# Designing a nanobody against an Asteraceae glutathione transferase

The chemical problem at this site is one of mixed character. On this glutathione transferase from the Asteraceae, a largely helical surface places aromatic rings beside charged side chains, so a binder has to cover nonpolar area while accommodating polar groups close by. All structures and binding outcomes here are computational predictions, not measurements.

Target sequence: MPNDAYEKAQARFWVKFIAEKCHRAIFKVISSHGEEQAVAEAHEQLQFLENELNVRGNKFFGGDNIGLVDICAGYTVFWAGAAEEAIGTEVVVTKDKFPKIREWCDNCINCQVVKDGLPPRESLVAYYKGWFGKP

Starting nanobody (VHH, 117 residues): QVQLVESGGGLVQAGDSLRLSCAASGRIDSDLYLGWFRQAPGKERERVASIVWSGPNTDYADSVKGRFTISRDNAKRTLYLQMNTLKPEDTAVYYCAAFLWYDGSYWGQGTQVTVSS

Predicted starting complex, target first:
Amino acid sequence: MPNDAYEKAQARFWVKFIAEKCHRAIFKVISSHGEEQAVAEAHEQLQFLENELNVRGNKFFGGDNIGLVDICAGYTVFWAGAAEEAIGTEVVVTKDKFPKIREWCDNCINCQVVKDGLPPRESLVAYYKGWFGKP
Amino acid sequence: QVQLVESGGGLVQAGDSLRLSCAASGRIDSDLYLGWFRQAPGKERERVASIVWSGPNTDYADSVKGRFTISRDNAKRTLYLQMNTLKPEDTAVYYCAAFLWYDGSYWGQGTQVTVSS
Repeated sequence: MPNDAYEKAQARFWVKFIAEKCHRAIFKVISSHGEEQAVAEAHEQLQFLENELNVRGNKFFGGDNIGLVDICAGYTVFWAGAAEEAIGTEVVVTKDKFPKIREWCDNCINCQVVKDGLPPRESLVAYYKGWFGKP
Repeated sequence: QVQLVESGGGLVQAGDSLRLSCAASGRIDSDLYLGWFRQAPGKERERVASIVWSGPNTDYADSVKGRFTISRDNAKRTLYLQMNTLKPEDTAVYYCAAFLWYDGSYWGQGTQVTVSS
């Protein structure tokens, strides 16, 4: 089996895992205003991603060059940080908890292809505050 | 790709009750977050009430707590807002809205509620 086929399958798996497990769990933290069990679930799912990034040891998910996983999910910390600010919690994307995820996301959002898809942070905070902030 | 259509608005007197309905179609999944928003003339749109499609969690603006109830019927794909003890300050266009964390926001066209004194 060619390495390209294996790596493409891995990329599709991790895009799906990050969306369906990590981002979904983070959304449940946001929509519950930091409920303890939701935070624990989000930390558990993020730990799988943290471990995988540690094992790979690359600047980007698949190597030295930006790829599918980076484009689809490299905004995770930017998004989660804005949403947490909007609801007044800082329990998921703390500086000490997931250093590899944070480093990886920093690398990704400094790439133009990812940066071009990001709204202004303040606008994103206001958007999530409208939906999930205390009225 | 969620479509929302409100109904049930109208002119009522203070103290009356009114029930708004919102028919949802398109992609509906367990993570759908739903809400009623309102916008009075000259004011910003504000969230009135919200509910998760697949769970019991609800939230209400302080101004409507105890008077308004949000609910849903998943089989009918319909969101409701029961508005009791209506006041003139409840006069607004009411919008049904949906949020999917992976897709963004969807809005209905709005329905007018007018409460006369």

Residues are numbered sequentially along each chain, with no antibody numbering scheme. In the starting model, the binder's Tyr33 (CDR1), Phe37 and Arg47 (framework), and Ala97, Phe99 and Ser105 (CDR3) gather around target Trp131. Binder Trp101 lies along the helix bearing target His23, Arg24 and Phe27, and binder Asp31 forms a salt bridge with that arginine.

Mutations are always in the binder. Each variant is built on and compared with the reference, meaning the best design up to that point.

## 1. D31Q/A97I

D31Q/A97I is strongly disfavored by the calculation, and the starting design remains the reference. Before mutation, Asp31 in CDR1 pairs with target Arg24, while Ala97 in CDR3 rests against target Trp131. The variant cannot be placed reliably on the target, so its contacts are unknown. Glutamine removes a negative charge, and isoleucine adds branched bulk where a methyl group already reaches the indole. Either could be responsible.

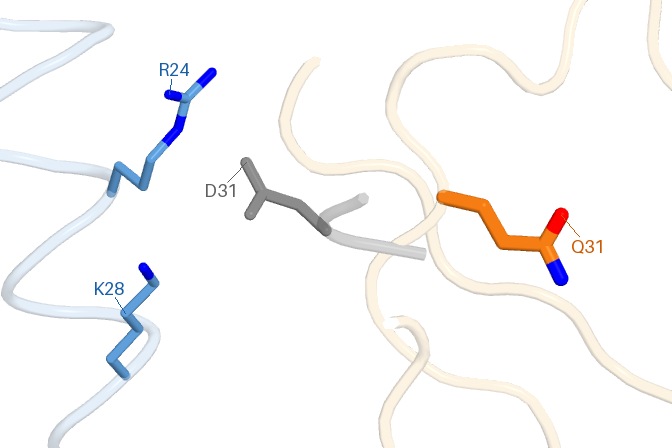
D31Q near target Arg24 and Lys28, with the variant laid onto the earlier design's pose and, as in all close-ups, the old side chain gray, the new one orange and target residues blue. Each close-up shows one of several predicted models, with close polar atoms joined by dashes; some don't hold up in repeat predictions, and the text doesn't count them.

## 2. F99I/L100D

The CDR3 pair F99I/L100D is predicted to be beneficial and becomes the reference. Phe99 lies among target Phe27, Tyr127, Tyr128, Trp131 and Phe132, and Ile99 keeps these contacts apart from Tyr128. An aliphatic side chain can therefore serve in this aromatic cluster. Leu100 has no lasting contact with the target, and Asp100 only grazes target Phe27.

Elsewhere, binder Asp29 gains a salt bridge to target Arg24 and binder Asp31 meets target Lys28, while binder Ser105 loses a hydrogen bond to target Trp131. The gain may reflect a better seating of the loops, but it cannot be assigned to either mutation alone.

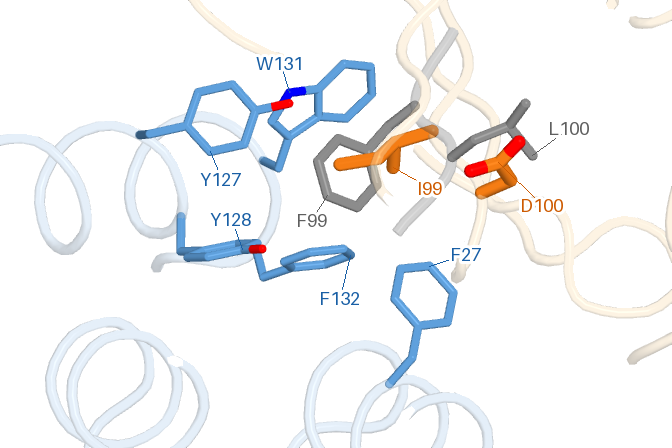
F99I/L100D with target Phe27, Tyr127, Tyr128, Trp131 and Phe132.

## 3. D31Q/A97F

A large predicted loss follows from D31Q/A97F, leaving the reference unchanged. Asp31 now lies against target Lys28 as well as bridging to Arg24, and Ala97 still touches target Trp131. No dependable binding mode emerges for the variant. A phenyl ring might crowd the tryptophan, but because D31Q is present again, crowding cannot be separated from the loss of charge.

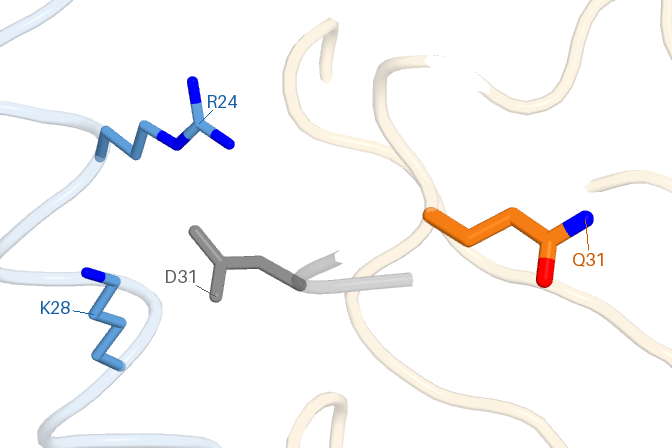
D31Q beside target Arg24 and Lys28, with the variant superimposed on the earlier design's pose.

## 4. Y33V

Y33V is predicted to stabilize the complex and is carried forward. Tyr33 in CDR1 contacts target Phe27, Ser31, Trp131 and Phe132. Valine retains the aromatic partners and gives up the serine, while in the framework binder Ala61 loses contact with target Pro135. Since this is a single mutation, the gain belongs to it. A compact hydrophobic group probably fits against the target's rings more easily than the long phenol, even though it touches less of the surface.

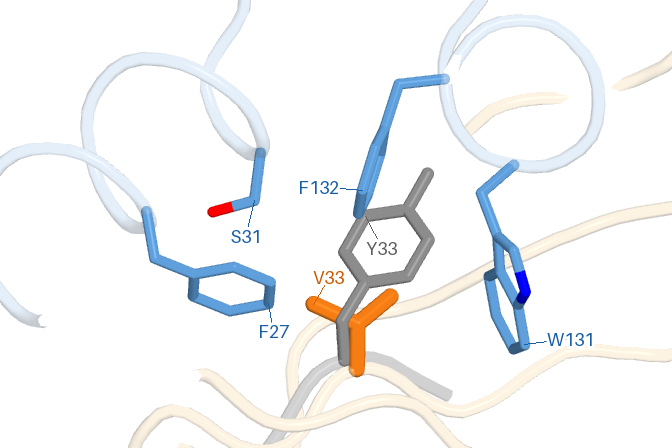
Y33V with target Phe27, Ser31, Trp131 and Phe132.

## 5. D100E

The calculation disfavors D100E, so Asp100 stays. Both acids make only glancing contact with target Phe27. With glutamate, binder Asp31 gains a salt bridge to target Lys28, but binder Ser105 no longer nestles against target Tyr127. The charge is unchanged, which suggests that side-chain length matters here, perhaps through the shape of CDR3.

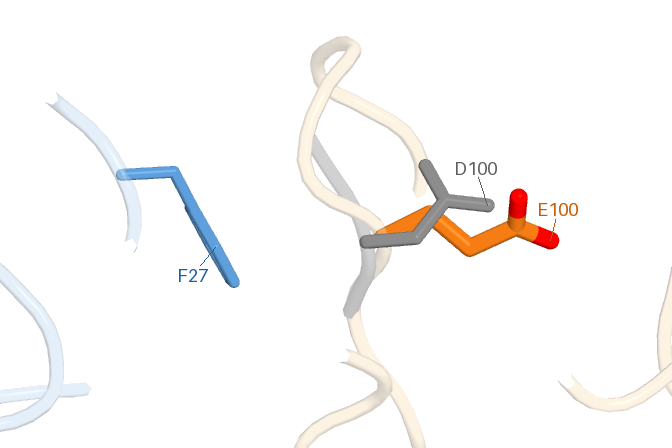
D100E next to target Phe27.

## 6. D31E/S105N

D31E/S105N is predicted to be deleterious and is not retained. Glu31 forms salt bridges to both Arg24 and Lys28 of the target and also reaches Phe27, although binder Asp29 loses its own bridge to Arg24. In CDR3, Ser105 hydrogen-bonds to target Tyr127, including through backbone, and touches target Trp131. Asn105 keeps only a packing contact with Tyr127. The lost hydrogen bonds plausibly outweigh the extra reach of glutamate, though neither mutation is tested alone.

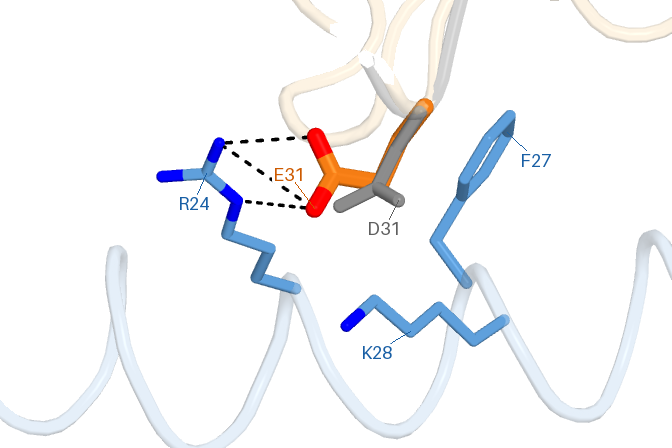
D31E with target Arg24, Phe27 and Lys28.

## 7. I28L/A98S

I28L/A98S brings a predicted gain and takes over as the reference. Position 28 in CDR1 has no persistent target contact as either isoleucine or leucine, and position 98 in CDR3 only brushes target Trp131 as either alanine or serine.

The differences appear at other binder residues: Asp31 adds a salt bridge to target Lys28, Ile99 reaches target Tyr128, and Asp29 gives up its bridge to target Arg24. An indirect adjustment of the loops is a reasonable inference, with the share of each mutation unresolved.

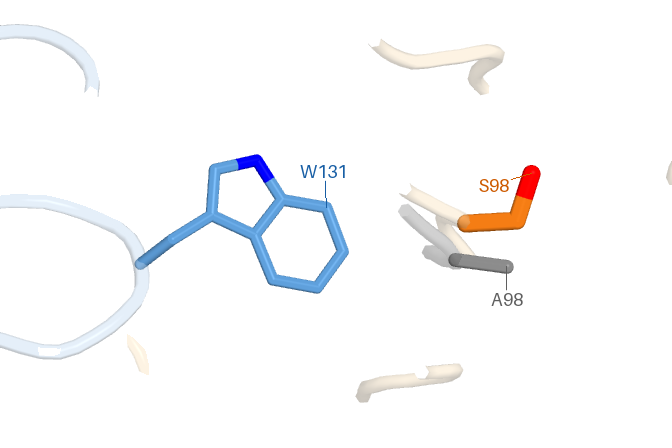
A98S beside target Trp131.

## 8. D100I

D100I is predicted to destabilize the complex severely, and the reference stands. Isoleucine, like aspartate, hardly touches target Phe27, and the only contact lost is the packing of binder Asp31 against target Lys28. These contacts do not account for so large an effect. Together with D100E, the result suggests a preference for a short acidic residue, possibly for loop conformation or for charge complementarity with the nearby basic residues.

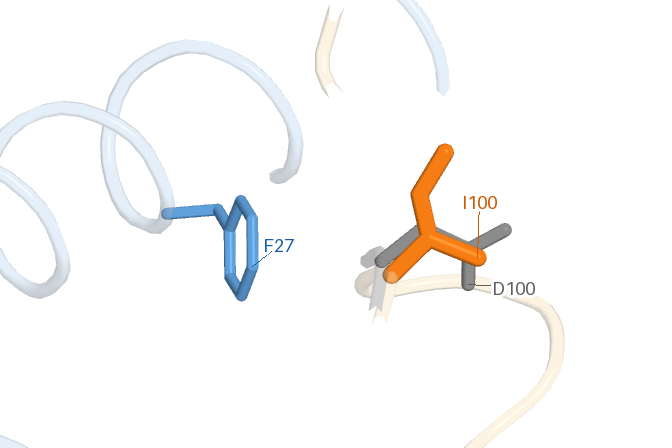
D100I next to target Phe27.

## 9. S98A/W101Y

For S98A/W101Y the result is a predicted loss, so both mutations are dropped. Trp101 covers target His23, Arg24 and Phe27 and hydrogen-bonds to the backbone of target Ala19. Tyr101 keeps that packing and adds target Glu20, but the hydrogen bond disappears, perhaps because the phenol cannot put a donor where the indole NH sits. Restoring Ala98 leaves the marginal contact with target Trp131 as it is, while binder Ile99 loses target Tyr128. Both mutations may contribute.

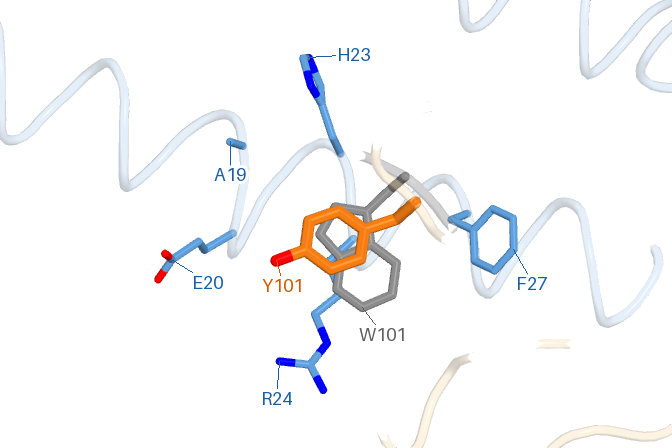
W101Y with target Ala19, Glu20, His23, Arg24 and Phe27.

## 10. D29L/A97I

The calculation weighs heavily against D29L/A97I, and the reference is kept. Asp29 in CDR1 is at most a fleeting neighbor of target Arg24, whereas Ala97 lies directly against target Trp131. The variant has no well-defined placement. Every variant that enlarges residue 97 shares this behavior, which points to limited room beside the indole. Each also removes a CDR1 aspartate, however, so charge remains an alternative explanation.

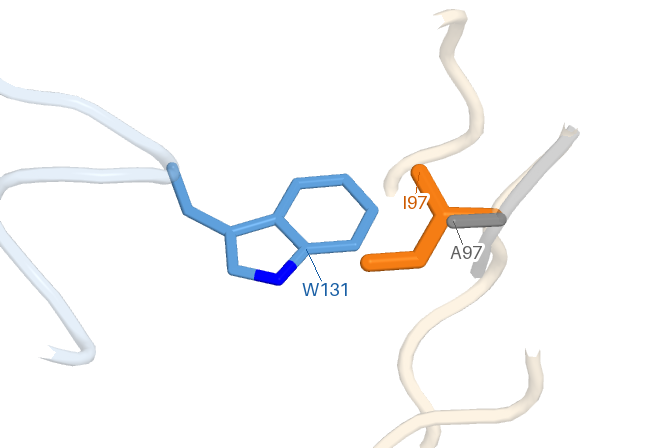
A97I beside target Trp131, with the variant overlaid on the earlier design's pose.

## 11. D31K/W101Y

D31K/W101Y is predicted to be highly deleterious and is set aside. In the reference, Asp31 bridges to target Arg24 and Lys28, and Trp101 is hydrogen-bonded to the backbone of target Ala19. The variant yields no trustworthy model of the complex. Because W101Y still permits a defined complex in variant 9, repulsion between Lys31 and the target's basic pair is the likelier cause, although the two variants also differ at position 98.

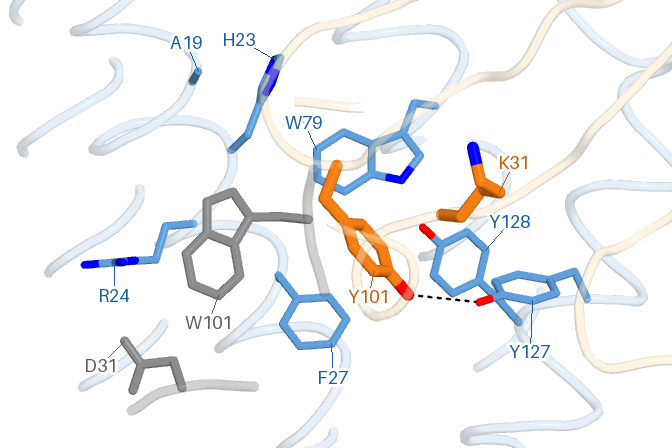
W101Y in the D31K/W101Y variant, with target Ala19, His23, Arg24, Phe27, Trp79, Tyr127 and Tyr128.

## 12. Y102V

Y102V is predicted to be neutral, and the reference keeps its tyrosine. In CDR3, Tyr102 lies against target Ala19 and Glu20 and hydrogen-bonds to the glutamate. Valine retains only a faint contact with Glu20. The original interactions apparently add little on balance, as can happen when water competes for a hydrogen bond at the edge of an interface.

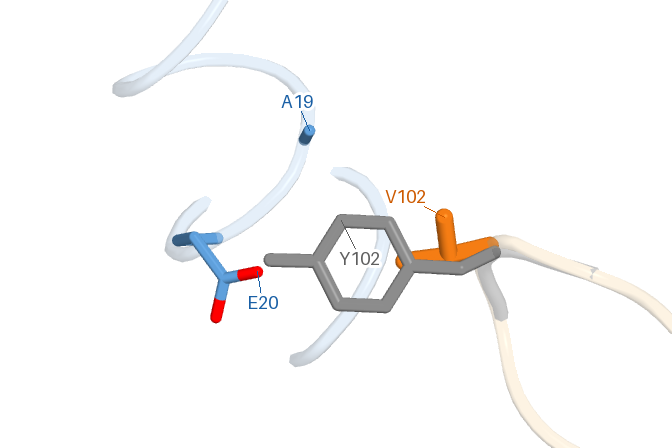
Y102V with target Ala19 and Glu20.

## 13. V33F/W101Y

V33F/W101Y is disfavored by the calculation and is not adopted. Phe33 keeps the aromatic partners of valine and reaches target Ser31, as the original tyrosine does. Tyr101 still covers target His23, Arg24 and Phe27, but again lacks the bond to the Ala19 backbone.

Binder Arg47 and Ala61 gain contact with target Pro135, and binder Trp107 with target Trp131. Against this, binder Ser30 loses its hydrogen bond to target Arg24, binder Ile99 loses target Tyr128, and binder Ser105 loses its backbone hydrogen bond with target Tyr127. The pattern suggests a shift in seating, for which neither mutation can be singled out.

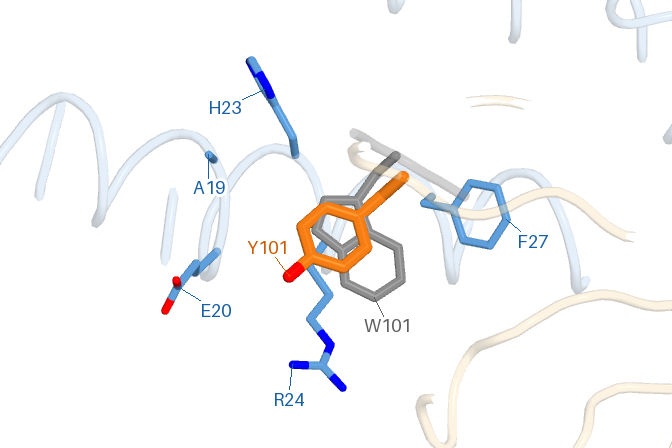
W101Y alongside target Ala19, Glu20, His23, Arg24 and Phe27.

## 14. Y102L

The calculation finds essentially no change with Y102L, so the reference is retained. Leucine only skims target Ala19 and Glu20 and cannot supply the tyrosine's hydrogen bond. Neighboring binder Trp101 now touches Glu20 and hydrogen-bonds to it. This may compensate, although the similar result with valine suggests that position 102 is simply tolerant.

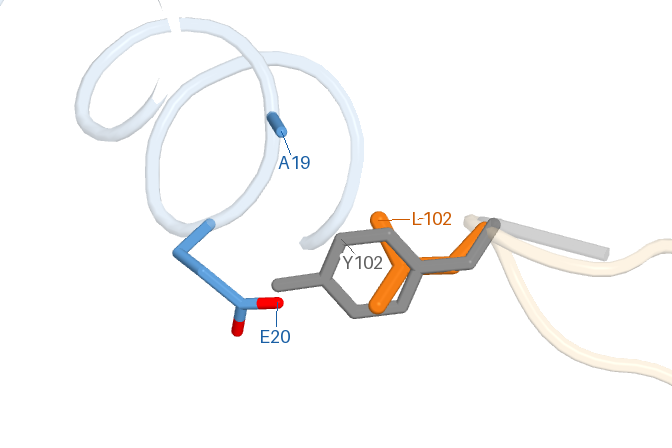
Y102L with target Ala19 and Glu20.

## 15. S30H/S98Y

S30H/S98Y is predicted to destabilize the complex and does not replace the reference. Ser30 in CDR1 hydrogen-bonds to target Arg24, whereas His30 makes only slight contact, and binder Asp29 resumes its salt bridge to the arginine. Tyr98, despite its size, engages target Trp131 no more than serine does. The loss could come from the missing hydrogen bond, from unproductive bulk in CDR3, or from both.

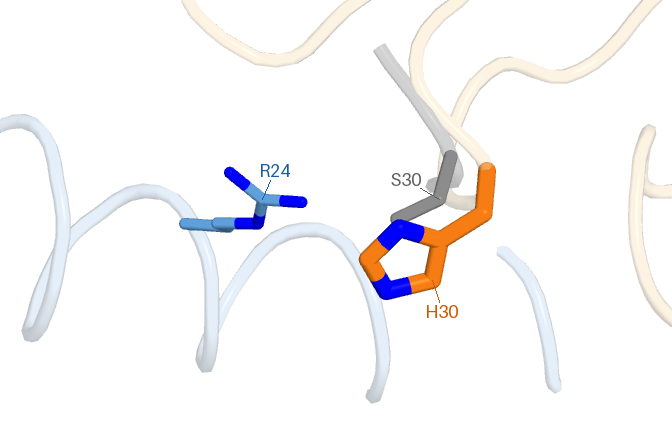
S30H beside target Arg24.

## The best design

The best design overall is variant 7, which carries I28L/Y33V/A98S/F99I/L100D relative to the start. It shows a large predicted gain over the starting nanobody, and its interface is modelled with confidence.

Final sequence: QVQLVESGGGLVQAGDSLRLSCAASGRLDSDLVLGWFRQAPGKERERVASIVWSGPNTDYADSVKGRFTISRDNAKRTLYLQMNTLKPEDTAVYYCASIDWYDGSYWGQGTQVTVSS

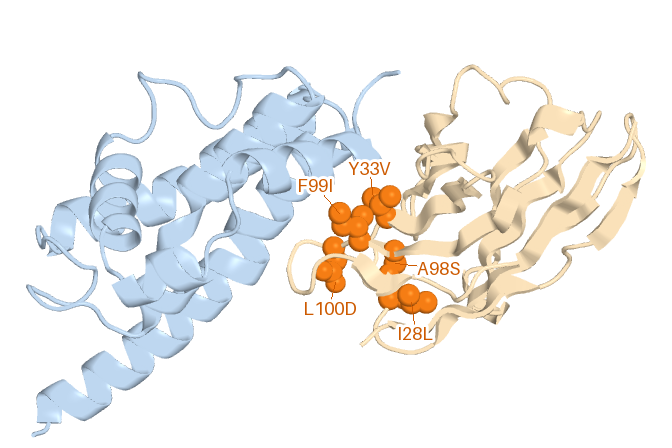
The whole final complex, with the target pale blue, the binder pale orange and the side chains that differ from the start as orange spheres.

## What this target wants from a binder

The predictions favor compact hydrophobic side chains against the target's aromatic cluster of Phe27, Tyr127, Tyr128, Trp131 and Phe132. The binder supplies Val33, Ala97 and Ile99, with the clearest evidence for valine. Framework Phe37 and Arg47 also contact target Trp131, and the arginine hydrogen-bonds to the backbone of target Trp131 and Gly133, but neither is varied here.

Around this core, the predictions favor binder Asp31 facing target Arg24 and Lys28, along with residues that make specific hydrogen bonds: binder Ser30 to target Arg24, Trp101 to the target Ala19 backbone, and Ser105 to target Tyr127. These preferences come from paired mutations and are correspondingly tentative. Binder Asp100 is preferred over glutamate and especially isoleucine despite its minimal contact. Leu28 and Ser98 are favored as a pair, while position 102 accepts tyrosine, valine or leucine.

The calculations argue against a neutral or positive residue at binder position 31, added bulk at 97 and a large ring at 33, with the first two seen only alongside other mutations. Extra contacts alone are a poor guide at this site, where fit and hydrogen-bond placement appear to matter more.